Editing a nanobody against a BetI-type repressor domain

The target is the BetI-type transcriptional repressor C-terminal domain-containing protein from Actinomycetes.

Target sequence: MAAILDVLDALSRDAADPSASGMLVELLRRVGDDEELVAVVERTTSVLRKGLAELISRGITGGSIDPDLDATEAATWLLAVVDATYLNARPGHSPHIELHRTVLGYLSPPRAPREEDHG

Starting nanobody, the binder, numbered sequentially along its chain: QVQLQESGGGLVQAGDSLRLSCAASGRTDIINIMGWFRQAPGKEREFVAGIIWINGRTHYADFVKGRFTISRDNVKNTVYLQMNSLKPEDTAVYYCAAGVGFFLLGLEENYAYWGQGTQVTVSS

Modelled complex:
């Protein structure tokens, strides 16, 4: 879990930069029209996704991550959440707290019902 | 395709300065980050410095603080590494690298294109 959060913090580090959303939007705009750029983006993204999926798989095996998740799909989703921190960037505002709450809520195993805890 | 050509390596004495250059050619319009890595004999390649192309934001490895400066020339599609106060432990092959993302300047996997490297040797 901690290693996953460290990676996502590093990926979102520049979300508060005023140019960050513009850079991401321009990259996304070009991917649809540029086959060389698509290939390089896919190659780079695949490396990041694989690394993140490995961390998620280890968390599933170790019991810290919801075993119902598919590690590759979860990694893909978390990278999309990182993209959202750039698209919704507010200058000077770090998305750190919101990102952590989202990721922990998504990855954590479901809590067992505590039926005796209603007292 | 992007091609990267390093230059400026050589043999210098401890305390000297050296400036490395890396010229990018080909599809330079897709480059968003450029960086320098180094590999000493028997060690893993390590990040030295990186720069985001569009805004000039820089990032440095901890061992570099105050001694090396990365900079860019947007017209020439070239990045530079100014290395001051060189030490024998700076001896390594220095590689220029370029990537299409704009995050994690210190992460080797974000760099899709690599130069062949230039040797820097610092004698005591």

All structures and binding effects here are computed predictions, not measurements.

1. The first trial applies D29S+L104F to the starting design, the initial baseline. Binder Asp29, in CDR1, forms a salt bridge with target Arg30, and Leu104, in CDR3, rests against target Ala10 and Leu11. Scoring places the variant's predicted binding below the baseline's. The model cannot place it reliably, so its contacts are unknown. Either the lost charge or the bulkier ring could be responsible.

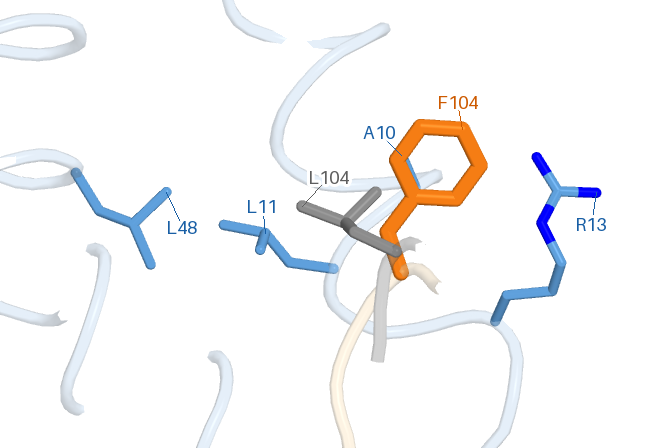
L104F near target Ala10, Leu11, Arg13 and Leu48, with the old side chain gray, the new one orange and the target's residues blue. Dashes in these pictures mark polar contacts in a single prediction; the text counts only contacts that most of the models share.

2. In R27K+V100Q, CDR1 Arg27 starts out paired with target Asp34 and Glu36, and CDR3 Val100 sits against target Leu37, Val40 and Val41. Following these edits, the modelled complex is far less stable. Again no trustworthy pose emerges. Polar glutamine may suit that greasy patch poorly, and lysine may bridge two acids less well than arginine.

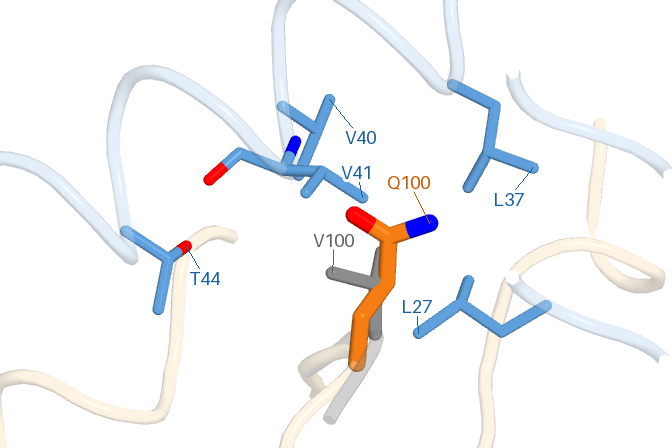
V100Q overlaid on the baseline pose, near target Leu37, Val40 and Val41.

3. F102G+F103M replaces two CDR3 rings. Both touch target Tyr86, and Phe102 also meets target Met23 and Leu24. When the edits are applied, contact with the target is expected to weaken. The binder's position is uncertain, so the loss of aromatic packing from both sites at once is only a possible explanation.

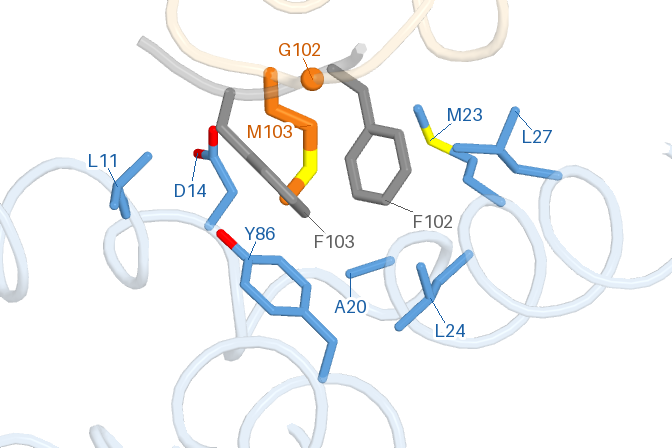
F102G+F103M overlaid on the baseline pose, near target Met23, Leu24 and Tyr86.

4. H59E+G101R changes CDR2 His59, which grazes target Arg13, and CDR3 Gly101, which has no lasting contact. Predicted binding improves over the baseline. Binder Glu59 forms a salt bridge with target Arg13, while Arg101 hydrogen-bonds to target Thr45 and pairs with Asp83. Two nearly idle positions now meet complementary charges, which plausibly explains the gain, though their shares are unknown. This variant becomes the baseline.

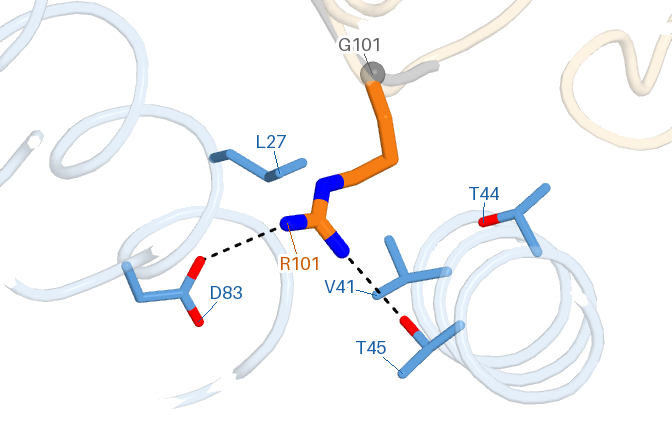
G101R near target Val41, Thr44, Thr45 and Asp83.

5. E59H+F102G reverts binder Glu59, the partner of target Arg13, and strips Phe102 of the ring lying against target Met23 and Tyr86. From what the model says, this likely has little effect on binding. The salt bridge disappears and Gly102 only brushes Met23. New contacts from binder Arg57 to target Asp17 and from binder Phe103 to target Asp14 may compensate. The baseline stays.

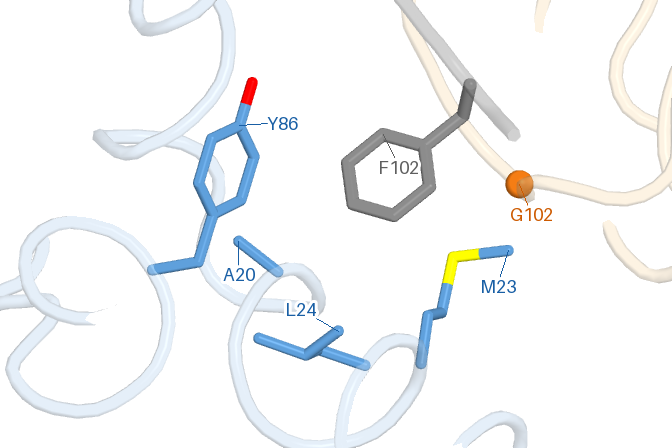
F102G near target Ala20, Met23, Leu24 and Tyr86.

6. R57N alters a CDR2 arginine that pairs with target Asp14 but also lies against the positive target Arg13. With this edit in place, the binder appears to match the baseline in predicted binding. Asn57 only skims target Asp14 and Asp17. An attraction and a repulsion vanish together and may roughly cancel. The edit is not kept.

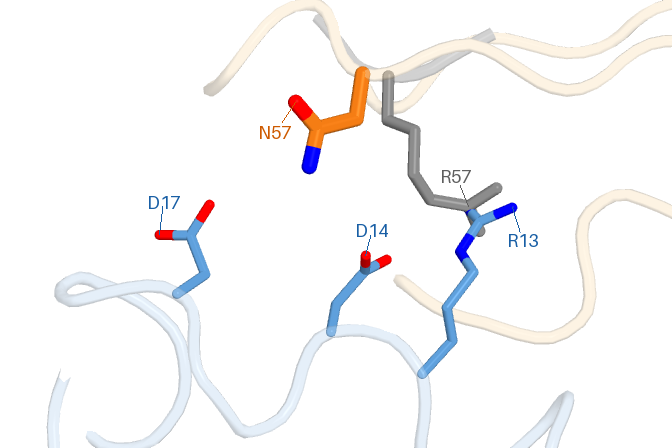
R57N near target Arg13, Asp14 and Asp17.

7. V100L enlarges the CDR3 valine that touches target Leu37 and Val40. Its computed binding is about level with the baseline's. Leucine touches the same two residues, although binder Gln1 and Arg27 lose polar links to target Glu36. The patch seems to accept either aliphatic side chain without rewarding the extra carbon, and valine stays.

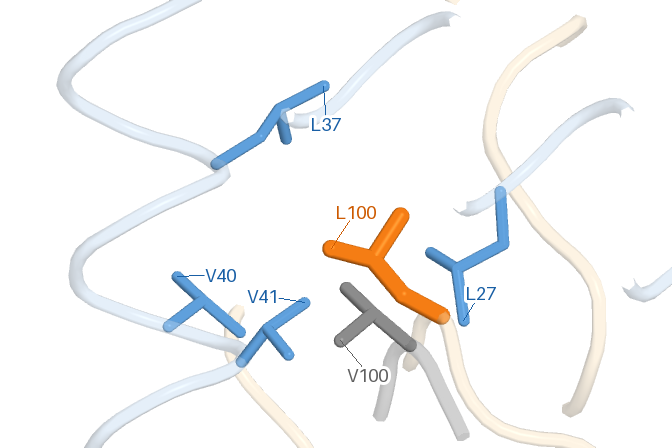
V100L near target Leu27, Leu37, Val40 and Val41.

8. I54Y+N55Q changes two CDR2 neighbours: Ile54 leans on target Met23, and Asn55 hydrogen-bonds to target Asp17. The resulting complex is predicted to be about equally stable. Tyr54 finds no consistent partner, but Gln55 takes up the Met23 contact and hydrogen-bonds to target Ser19. The loop apparently trades one set of contacts for a comparable one, and the baseline stands.

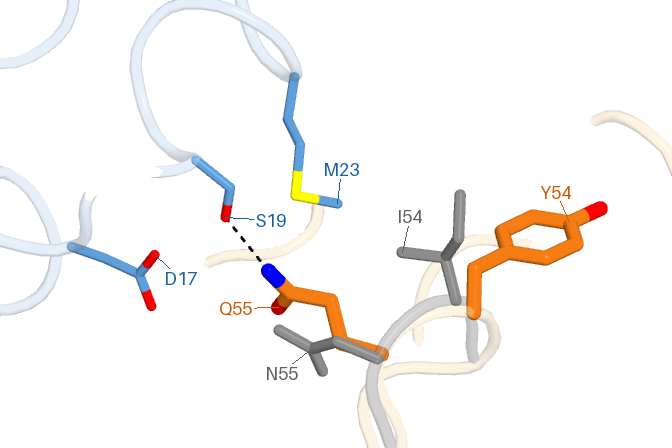
I54Y+N55Q near target Asp17, Ser19 and Met23, with the old binder overlaid on the new pose.

9. I54M revisits the binder isoleucine beside target Met23, this time alone. When it is applied, contact with the target should strengthen in the model. Met54 keeps the same partner, and binder Arg101 gains packing against target Val41. A flexible, unbranched side chain may fit Met23 more snugly than isoleucine does. The edit carries forward.

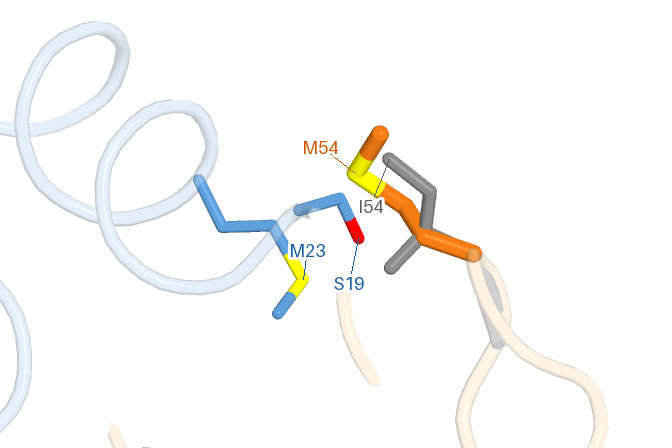
I54M near target Ser19 and Met23.

10. F103M+L104G acts on CDR3, where Phe103 touches target Asp14, Met23 and Tyr86, and Leu104 touches target Ala10, Leu11 and Leu48. Computed binding improves over the baseline. Met103 settles against target Leu24 and Tyr86, Gly104 makes only glancing contact, and binder Asn55 regains a hydrogen bond to target Ser19. Less bulk may let the loop seat better, though the contacts alone do not explain the gain. Both edits are kept. F103M also appears in trial 3, so its value cannot be judged apart from its neighbours.

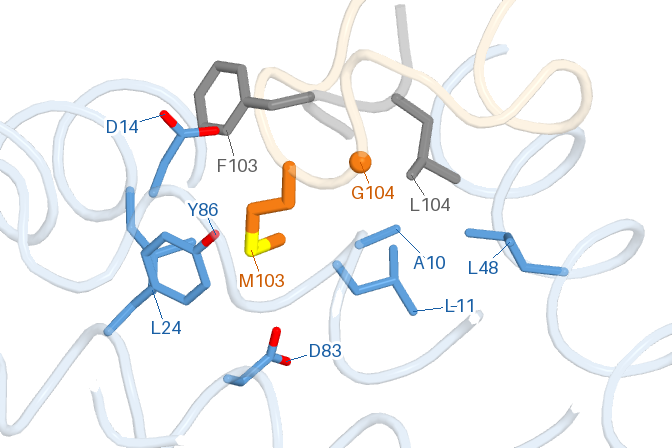
F103M+L104G near target Ala10, Leu11, Leu24 and Tyr86.

11. In I30D+L107W, CDR1 Ile30 begins against target Glu36 and Leu37, and CDR3 Leu107 against target Ala10 and Leu11. The model indicates that these edits likely diminish binding greatly. Binder Asp30 pairs with target Arg30, but binder Asp29 loses that same salt bridge, and the new acid sits near target Asp34. Trp107 reaches target Val7, Ala10 and Leu48 while giving up Leu11. Charge repulsion, an oversized ring or both may be the cost, and the baseline remains.

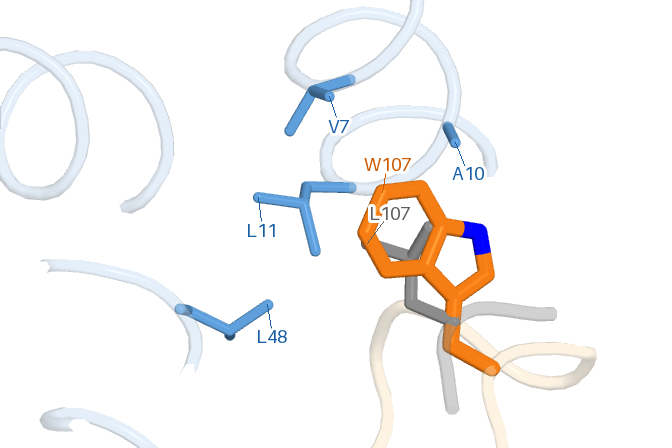
L107W near target Val7, Ala10, Leu11 and Leu48.

12. R27E+Y113V reverses the charge of binder Arg27, the partner of target Asp34 and Glu36, and shrinks CDR3 Tyr113, which lies on target Val40. With these edits in place, the binder is predicted to underperform the baseline by a wide margin. Glu27 faces the like charge of Glu36, and Val113 loses touch with the target. Repulsion in place of salt bridges is a likely cause, perhaps compounded by the lost packing. Neither edit is kept.

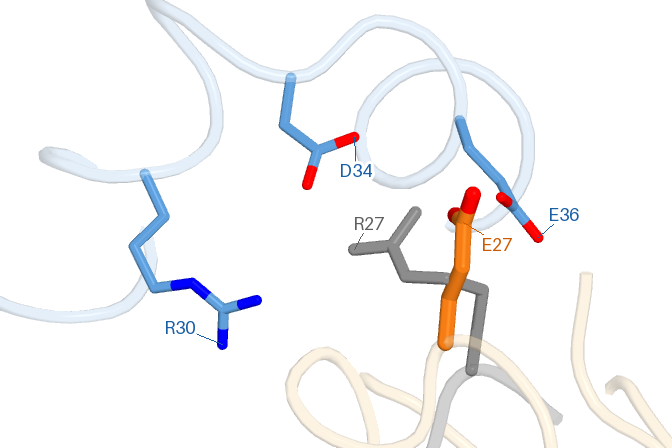
R27E near target Arg30, Asp34 and Glu36.

13. R101K+N110S changes two CDR3 residues. In the current baseline, Arg101 hydrogen-bonds to target Thr45 but no longer pairs with Asp83, and Asn110 grazes target Leu11, Thr44 and Leu48. Scoring puts predicted binding above the baseline's. Lys101 keeps the hydrogen bond and adds packing on Thr44, which Ser110 scarcely touches. The slimmer lysine may fit the threonines better, though the smaller serine could also contribute. This variant becomes the baseline.

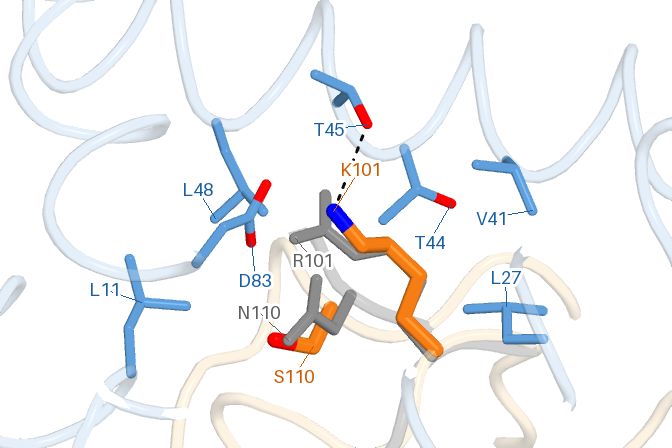
R101K+N110S near target Thr44, Thr45, Leu48 and Asp83.

14. I52Y replaces the CDR2 isoleucine that now rests against target Asp14. Following this edit, the modelled complex is less stable. Tyr52 keeps the contact and adds a hydrogen bond to Asp14, but binder Glu59 now lies close to that same acid. Repulsion or crowding may outweigh the new bond, so isoleucine stays.

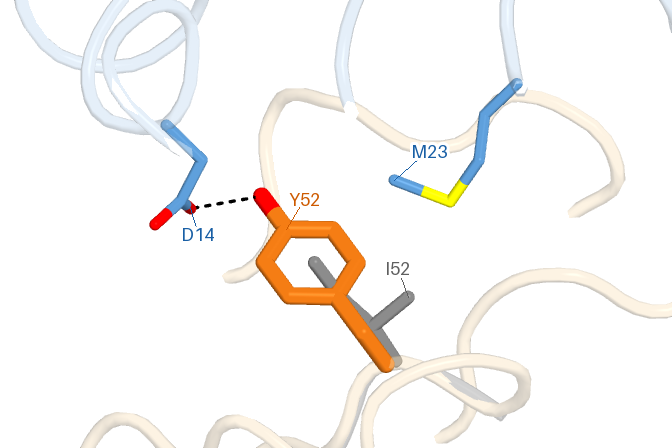
I52Y near target Asp14 and Met23.

15. I52T+F102M shrinks binder Ile52, beside target Asp14, and replaces Phe102, which lies against target Met23, Leu24 and Tyr86. Contact with the target is expected to weaken. Thr52 hardly reaches Asp14. Met102 touches Asp14 and Met23 and makes a backbone hydrogen bond to Tyr86, but loses Leu24. Binder Val100 and Lys101 also lose packing, on target Leu37 and Thr44 respectively, which suggests a looser fit along CDR3. The baseline is unchanged.

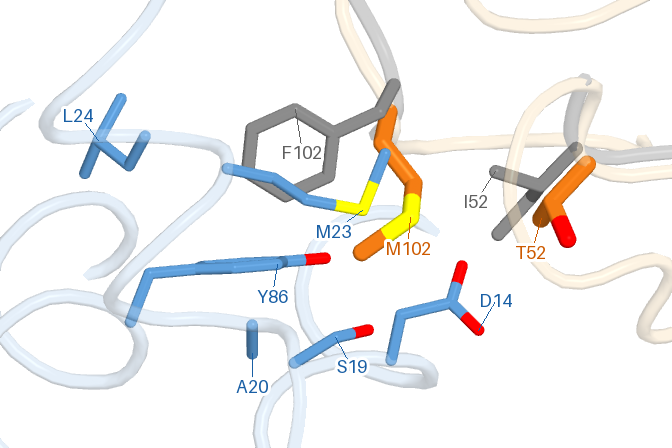
I52T+F102M near target Asp14, Met23, Leu24 and Tyr86.

16. I30L+Y113N changes binder Ile30, on target Leu37, and Tyr113, on target Val40. Predicted binding deteriorates versus the baseline. Leu30 keeps Leu37 and adds target Glu36, on which binder Arg27 stops packing, while Asn113 makes no stable contact. As in trial 12, losing the tyrosine may matter, but neither trial isolates it. The edits are dropped.

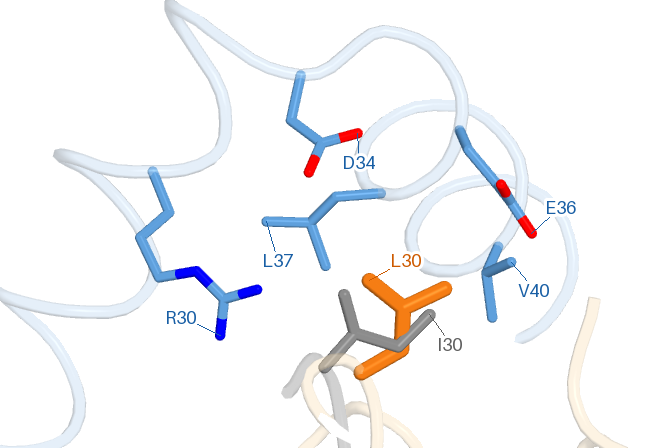
I30L near target Arg30, Asp34, Glu36, Leu37 and Val40.

The best design is the variant from trial 13. It carries I54M+H59E+G101K+F103M+L104G+N110S relative to the start, and is predicted to bind far better, with a confidently modelled interface.

Final sequence: QVQLQESGGGLVQAGDSLRLSCAASGRTDIINIMGWFRQAPGKEREFVAGIIWMNGRTEYADFVKGRFTISRDNVKNTVYLQMNSLKPEDTAVYYCAAGVKFMGLGLEESYAYWGQGTQVTVSS

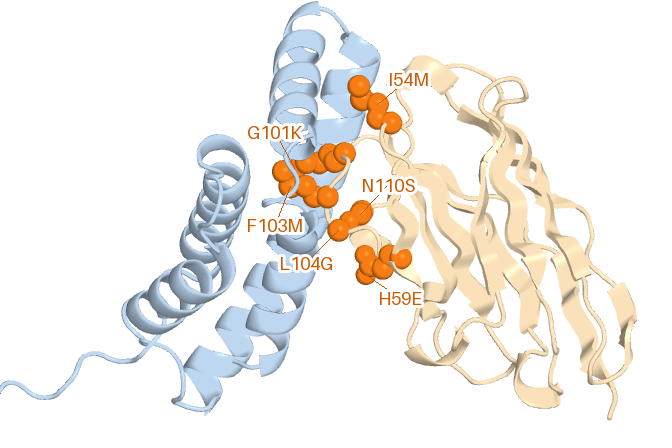
The final complex, with the target pale blue, the binder pale orange and the side chains that differ from the start as orange spheres.

The predictions favor a hydrophobic CDR3 flanked by matched charges. In CDR3, binder position 100 suits valine or leucine against target Leu37 and Val40, and Tyr113 adds cover over Val40. Phe102 and Met103 pack around target Tyr86, although the ring at 102 is dispensable in one combination, and Leu107 meets target Ala10 and Leu11. Position 101 favors a long, positive hydrogen-bond donor reaching target Thr45, and the best design pairs lysine there with small residues at 104 and 110.

In CDR1, the predictions favor Arg27 facing target Asp34 and Glu36, Asp29 facing target Arg30, and Ile30 on target Leu37. In CDR2, they favor isoleucine over tyrosine at 52 and a flexible methionine at 54 against target Met23, the only gain traced to a single edit. Binder Glu59 complements target Arg13 but may not be essential, and position 57 tolerates asparagine.

The predictions discourage acids at binder positions 27 and 30, a polar residue at 100, larger rings at 104 and 107, and a small residue at 113. Each of these warnings comes from paired edits, so the individual costs remain uncertain.